# Variants of a minibinder against a PC4 domain protein

The binder covered a largely hydrophobic surface, formed by a helix and neighbouring strands and bordered by lysines, on the transcriptional coactivator p15 (PC4) C-terminal domain-containing protein from unclassified Candidatus Rokubacteria. All structures and binding outcomes here were computed, not measured.

Target sequence: MDQLITTIEKNADEEIRVSLREYKGHPYIDIRLYWKPPEGEPGPTKKGVTLNPELFPALKKAMGALEAALVKAKLIDEES

Starting binder (87 residues): GEEEEYEELIDSTFSVSDEELEELKRLFRNGTEESFEKVGKKYANKPGSAFIGKAFGEAFLNAESYAEKAALIVLFALYLIIYSDDE

Folding the sequences together gives this model.
Amino acid sequence: MDQLITTIEKNADEEIRVSLREYKGHPYIDIRLYWKPPEGEPGPTKKGVTLNPELFPALKKAMGALEAALVKAKLIDEES
Amino acid sequence: GEEEEYEELIDSTFSVSDEELEELKRLFRNGTEESFEKVGKKYANKPGSAFIGKAFGEAFLNAESYAEKAALIVLFALYLIIYSDDE
């Protein structure tokens, strides 16, 4: 299983991909920096993390906590 | 227990140096806003990294569970990994 879920642009030469992957029969969420060549498909770099899908509810809560901290620090705006 | 399970998850992050891994484990055990700020500045080495590190620290301290704290450490590790080549 290797399913691209979403892509987050970083710059002209790089992008971050969120994918569902499988290693030795175990599903994992992969969040990884990809390098974009002048021609052809982007390729993965060694920069990334893998996450057990069972951590996802905690990850969602963690993102909320992080958002609150970033808003408080005035680094991002709260959506309305 | 649960704490040790999530420490092992952090330990399995393969994209960081041994030094960074030890710092991440130290943060998980007894991190503060200041310690996150210092680690962010040290390894991402950008002016904004201290502010971002501090925000991670605040979120970490407000997290209600070990799973949530572990998730924040993993997200912080991802941040450090992605921006470390700008040194």

Binder helix 4 lay along the target helix, while helix 5 reached both helix and strands. Each design was made from, and compared with, the best so far, termed the incumbent. Mutations were carried forward only where stated.

## Design 1

Lysine was put in place of Glu33, which had no stable contact, and threonine in place of Glu58, which touched target Ala69 and formed a salt bridge with target Lys72. This binder was predicted to stick about as well as the incumbent. Neither new residue held a contact, suggesting that the bridge was dispensable.

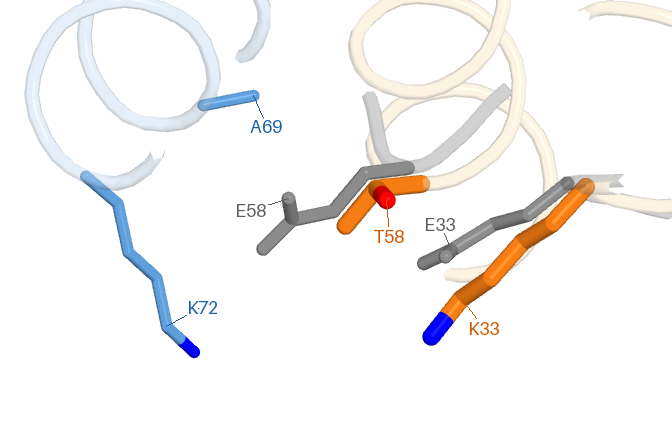
Thr58 and Lys33 mutations with target Ala69 and Lys72 (old side chains gray, new orange, target blue). Here and below, any dashes link polar atoms that lie close in one sampled model; the description keeps to bonds found in a majority of the models.

## Design 2

Phenylalanine stood in place of both Leu72 and Leu78, and tyrosine in place of Leu75. These helix 5 leucines had covered target Ile31, Gly48, Val49, Leu59, Ala62 and Met63. The computed binding outlook was negative. No reliable pose emerged, perhaps because three aromatic rings overfilled a close-fitting face.

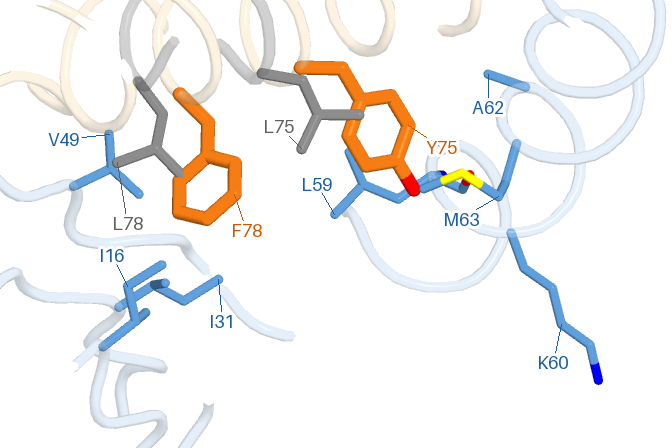
Tyr75 and Phe78 mutations with target Ile31, Val49, Leu59 and Met63.

## Design 3

Glutamine went in place of both Ser15 and Glu87, and lysine in place of Asn62. Only Ser15 had reached the target, grazing its Arg32, Lys46 and Gly48. Predicted binding went up, and all three mutations were kept. The contacts did not explain why: Gln15 merely brushed target Lys46, Gln87 stayed free, and Lys62 approached the like-charged target Lys72.

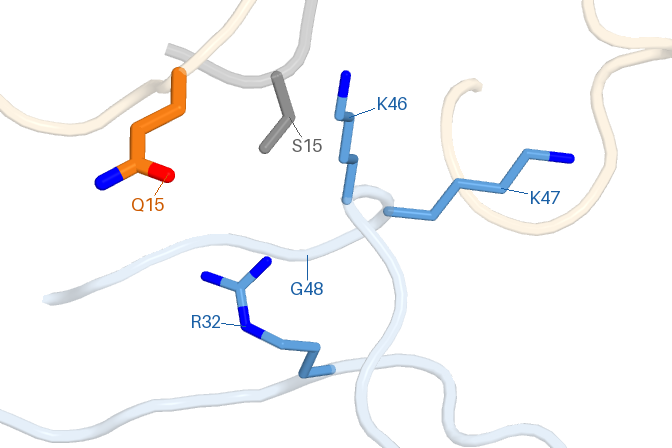
Glutamine in place of Ser15, with target Arg32, Lys46 and Gly48.

## Design 4

This design had isoleucine in place of Phe14, serine in place of Gln15 and alanine in place of Phe51. The old residues had touched target Val49, Lys46 (faintly) and Leu75, respectively. The binder was predicted to stick better and became the incumbent. Ile14 grazed target Gly48 and Val49, Ala51 still met target Leu75, and Ser15 formed a backbone hydrogen bond with target Gly48. Less bulk at 14 may have let the loop settle against the strand, though no mutation was isolated.

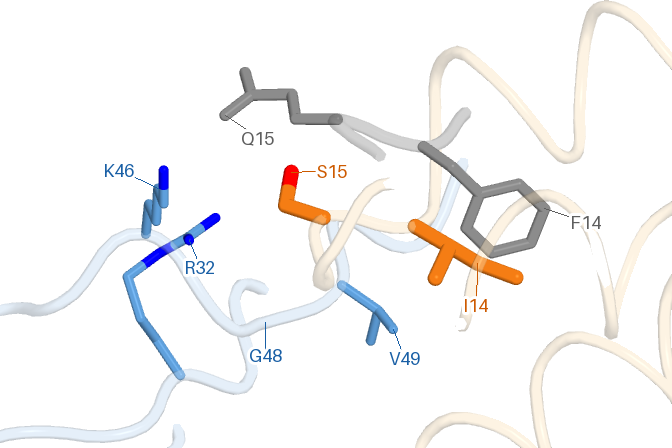
Ser15 and Ile14 mutations with target Gly48 and Val49.

## Design 5

Asparagine was put in place of Ser15 (bonded to target Gly48), lysine in place of Ala51 (against target Leu75) and valine in place of Glu68 (against target Ala62, bridged to target Lys61). The computed outlook was neutral. The Gly48 bond and the Lys61 salt bridges disappeared, but Lys51 retained its contact and Val68 added target Ala58, so packing may have compensated.

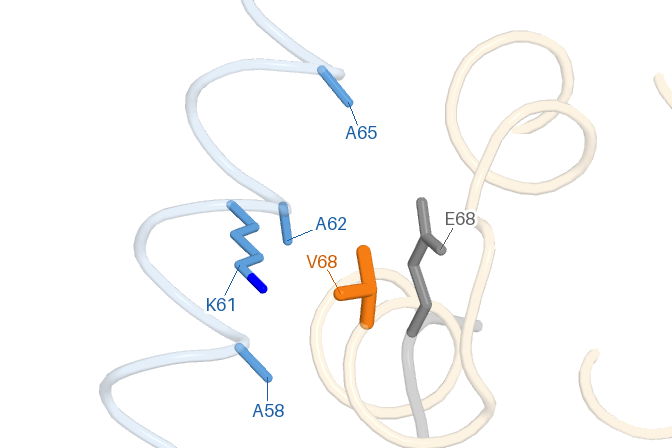
Valine in place of Glu68, with target Ala58, Lys61 and Ala62.

## Design 6

Serine went in place of Ile14, aspartate in place of Ser15 and valine in place of Leu72. The loop pair had adjoined target Gly48 and Val49, and the leucine target Ala62. Predicted binding stayed put. The loop lost its hydrogen bond, while Val72 preserved its contact. New packing elsewhere, including binder Val74 against target Leu51, possibly offset the loss.

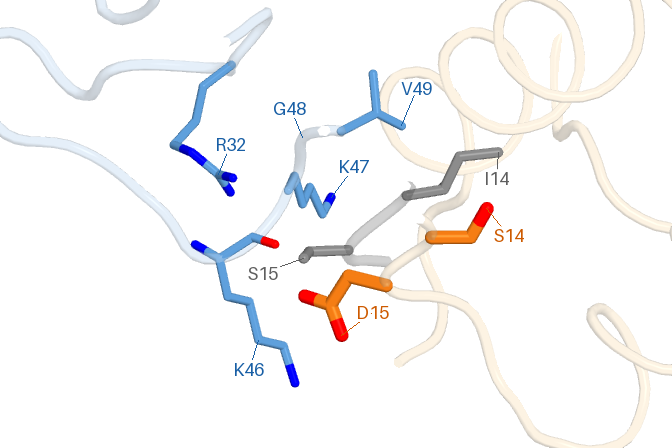
Asp15 and Ser14 mutations with target Lys46, Gly48 and Val49.

## Design 7

Glutamate stood in place of Ser15 (bonded to target Gly48), proline in place of Leu78 (against target Ile31 and Val49) and glutamine in place of Asp86 (bridged to target Lys47). This binder was predicted to stick far worse than the incumbent. It could not be placed confidently. Proline, which disrupts helices, was the likeliest cause.

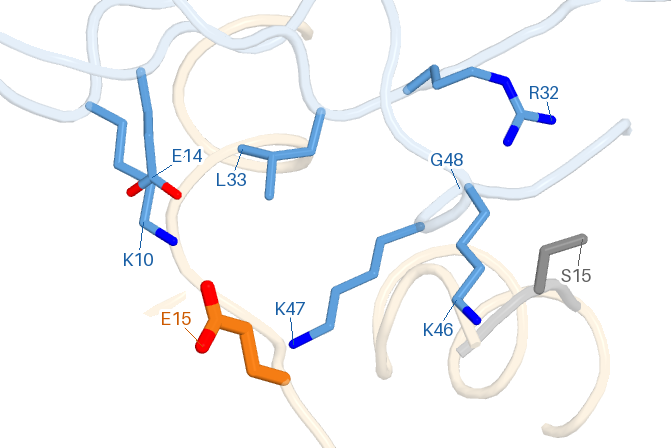
Glutamate in place of Ser15, overlaid on the incumbent's pose, with target Arg32, Lys46 and Gly48.

## Design 8

This design had glutamine in place of Glu20, lysine in place of Glu64 and valine in place of Glu68. The first glutamate had paired with target Lys47, the others with target Lys61. The modelled outlook was neutral. All three salt bridges vanished, and Val68 rested on target Ala58, Lys61 and Ala62. These charge pairs probably contributed little, as is common where water competes for them.

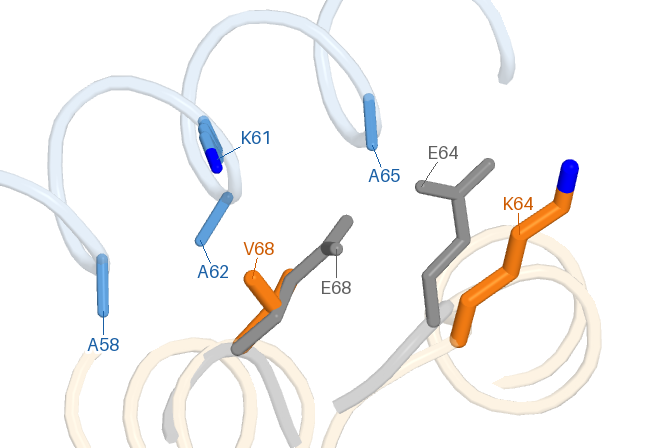
Val68 and Lys64 mutations with target Ala58, Lys61 and Ala62.

## Design 9

Asparagine went in place of Ser15 (bonded to target Gly48) and threonine in place of Glu58 (against target Ala69 and Lys72). Predicted binding held level. Asn15 had no lasting contact and Thr58 kept only target Ala69, so neither the hydrogen bond nor the salt bridge appeared essential.

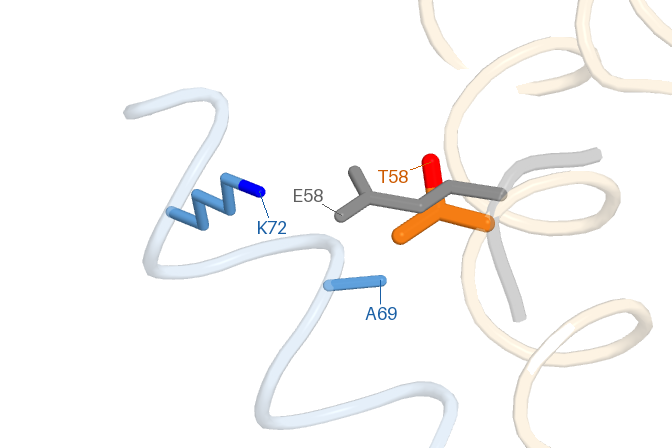
Threonine in place of Glu58, with target Ala69 and Lys72.

## Design 10

Arginine was put in place of Ile14 (grazing target Gly48 and Val49), leucine in place of Glu64 (bridged to target Lys61) and methionine in place of Leu78 (against target Ile31 and Val49). The binder was expected to stick worse than the incumbent. Met78 kept both partners, but Arg14 and Leu64 held none. Backbone pairing with target Gly48 and Thr50 gave way to other hydrogen bonds, suggesting a poorer fit along the strand.

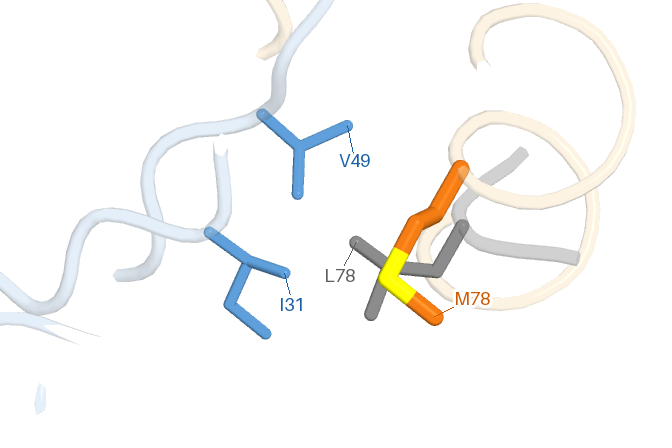
Methionine in place of Leu78, with target Ile31 and Val49.

## Design 11

Leucine stood in place of Ala51 (against target Leu75), glutamate in place of Leu78 (against target Ile31 and Val49) and glutamine in place of Ile81 (contacting target Lys10, Lys47 and Gly48). The computed outlook was strongly negative. No dependable pose was found, plausibly because burying a carboxylate against hydrophobic strand residues is costly.

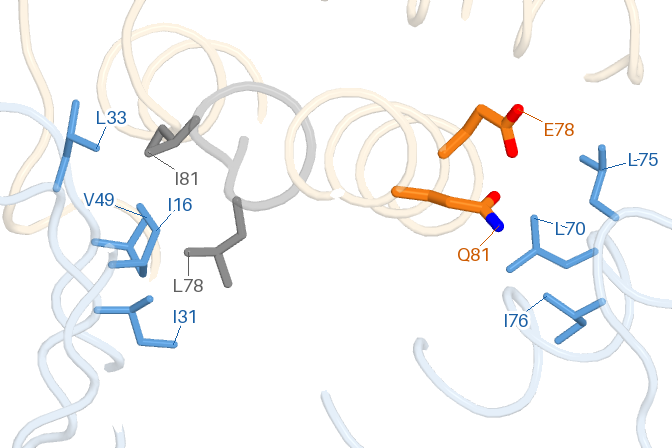
Gln81 and Glu78 mutations, overlaid on the incumbent's pose, with target Ile16, Ile31 and Val49.

## Design 12

Glutamine went in place of Thr13, whose backbone paired with target Thr50, and serine in place of Val74, which touched target Val49. Predicted binding was essentially unchanged. Gln13 kept the pairing and added packing on target Thr50, perhaps balancing the faint contact of Ser74 with target Val49 and Leu51.

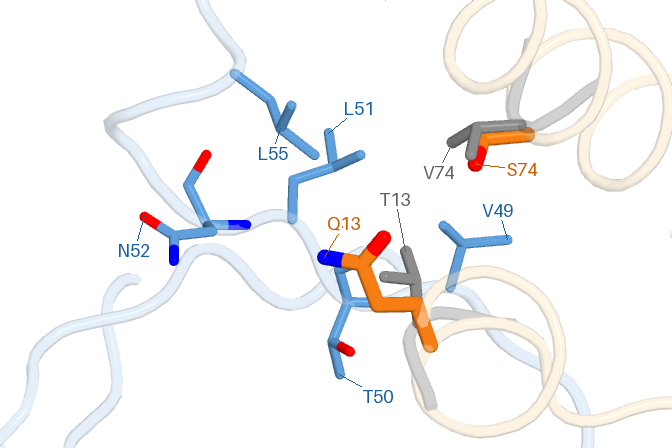
Gln13 and Ser74 mutations with target Val49, Thr50 and Leu51.

## Design 13

This design had valine in place of Thr13 (paired with target Thr50), tryptophan in place of Glu20 (bridged to target Lys47) and lysine in place of Gln87 (no stable partner). It was predicted to stick about as well as the incumbent. Trp20 and Lys87 remained unengaged. Val13 kept the pairing, presumably because it involved only backbone atoms.

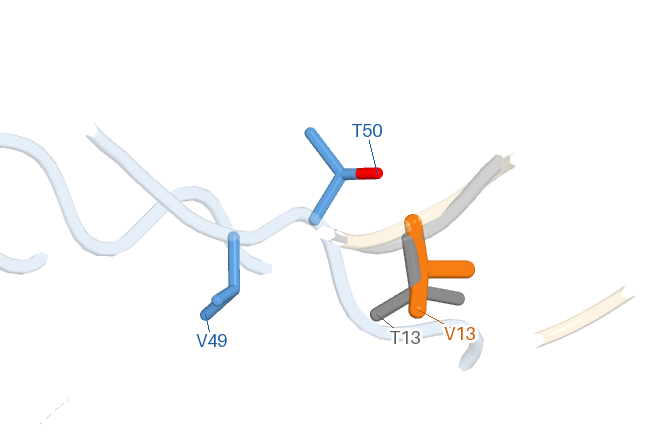
Valine in place of Thr13, with target Val49 and Thr50.

## Design 14

Tyrosine was put in place of Thr13 (paired with target Thr50), aspartate in place of Glu20 (bridged to target Lys47) and arginine in place of Leu78 (against target Ile31 and Val49). The modelled outlook was sharply negative, and the pose was uncertain. Together with design 11, this suggested that the hydrophobic patch disfavored either charge, although accompanying mutations may have contributed.

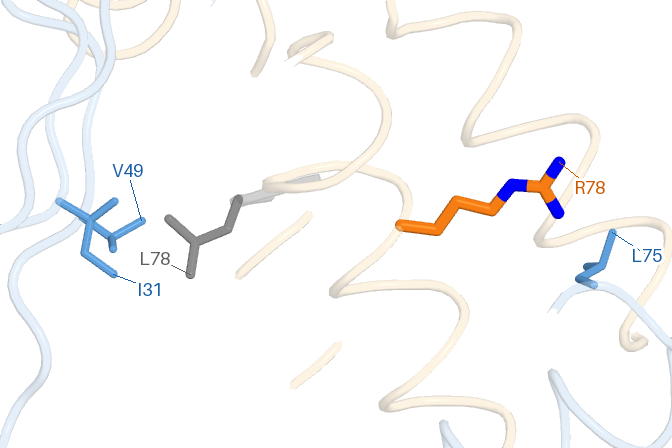
Arginine in place of Leu78, overlaid on the incumbent's pose, with target Ile31, Val49 and Leu75.

## Design 15

Isoleucine went in place of both Thr13 (paired with target Thr50) and Ala71 (against target Ala58 and Leu59). Predicted binding stayed level. Ile71 additionally reached target Ala62, while backbone pairing with target Gly48 and Thr50 was lost. The effects may have cancelled.

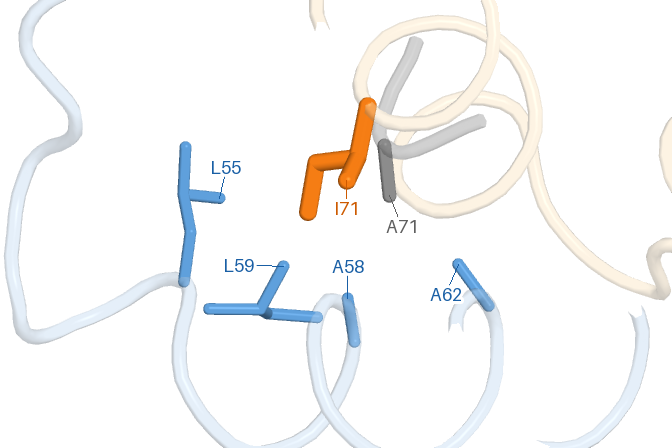
Isoleucine in place of Ala71, with target Ala58, Leu59 and Ala62.

## Design 16

Arginine stood in place of Ser12 and phenylalanine in place of Ala70. Neither old residue had consistently touched the target. This binder was predicted to stick far better and became the incumbent. Arg12 made a backbone hydrogen bond to target Thr50, Phe70 took over target Leu55 from binder Leu9, and Val74 gained target Leu51. The ring plausibly extended the buried hydrophobic surface, but the two mutations were not tested separately.

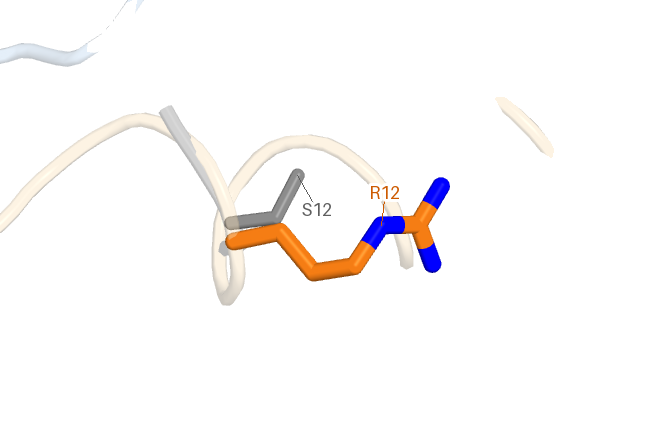
Arginine in place of Ser12, with no target residue near enough to draw.

## Design 17

Glutamate went in place of Thr13 (contacting target Thr50 and Leu51), phenylalanine in place of Ile52 (against target Leu70) and tryptophan in place of Ala71 (against target Ala58 and Leu59). The computed outlook was strongly negative. Yet Glu13 stayed bonded to target Thr50, Phe52 added target Leu75, and Trp71 added target Leu51 and Leu55. Binder Arg12, Glu68 and Val74 each lost a contact, so the larger rings may have wedged the surfaces apart.

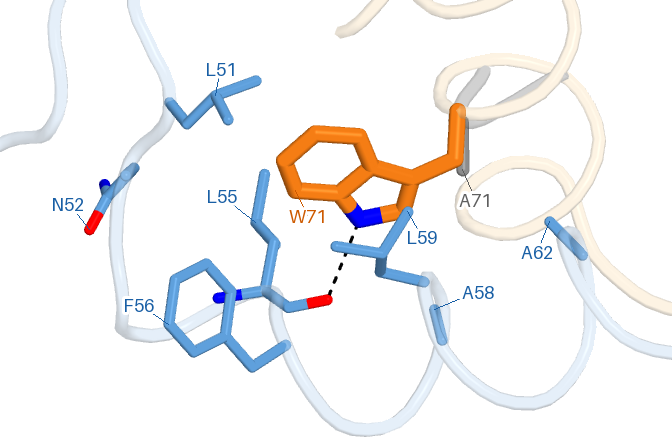
Tryptophan in place of Ala71, with target Leu51, Leu55, Ala58 and Leu59.

## Design 18

Asparagine in place of Ser15 (bonded to target Gly48) and threonine in place of Glu58 (contacting target Ala69 and Lys72) recurred on the new incumbent. Predicted binding stayed put. Asn15 kept the bond this time and touched target Lys46. Thr58 retained only target Ala69, again implying a dispensable salt bridge.

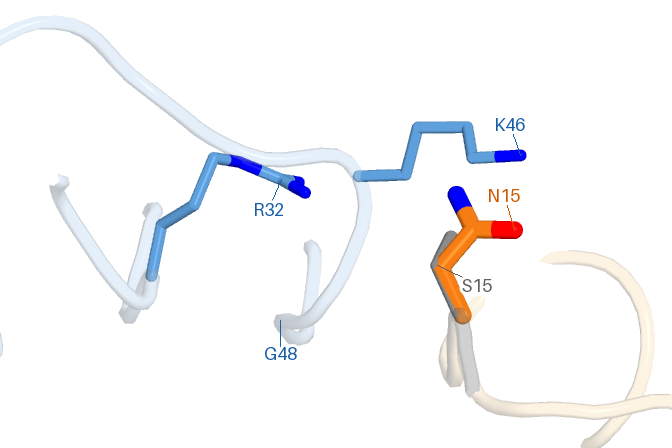
Asparagine in place of Ser15, with target Arg32, Lys46 and Gly48.

## Final design and target preferences

Design 16 ranked highest, with predicted binding far better than the start. It carried the mutations to Arg12, Ile14, Ala51, Lys62, Phe70 and Gln87.

Final sequence: GEEEEYEELIDRTISVSDEELEELKRLFRNGTEESFEKVGKKYANKPGSAAIGKAFGEAFLKAESYAEKFALIVLFALYLIIYSDDQ

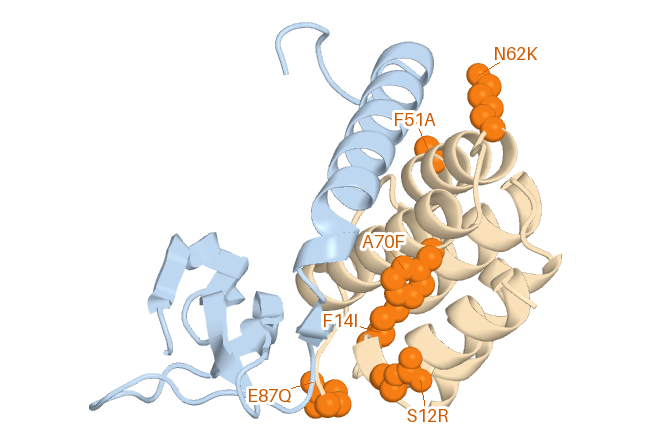
The final complex, with the target pale blue, the binder pale orange and side chains differing from the start as orange spheres.

The predictions favored a closely fitted hydrophobic face on binder helix 5: Leu78 against target Ile31 and Val49, aliphatic residues at 72 and 75 against the target helix, and alanine or isoleucine at 71. Phe70 over target Leu55 was favored together with Arg12. On helix 4, nonpolar residues at 51, 52, 55, 56 and 59 continued the face, while binder positions 12, 13 and 15 made backbone hydrogen bonds to target Thr50 and Gly48. Positions 13 and 15 accepted varied side chains, and the salt bridges from 20, 58, 64 and 68 appeared optional.

Although mutations always came in combination, the predictions argued against charge or proline at binder position 78, aromatic rings at 72, 75 and 78 together, and large rings at 52 and 71 together. They favored complementary shape over simply adding contacts.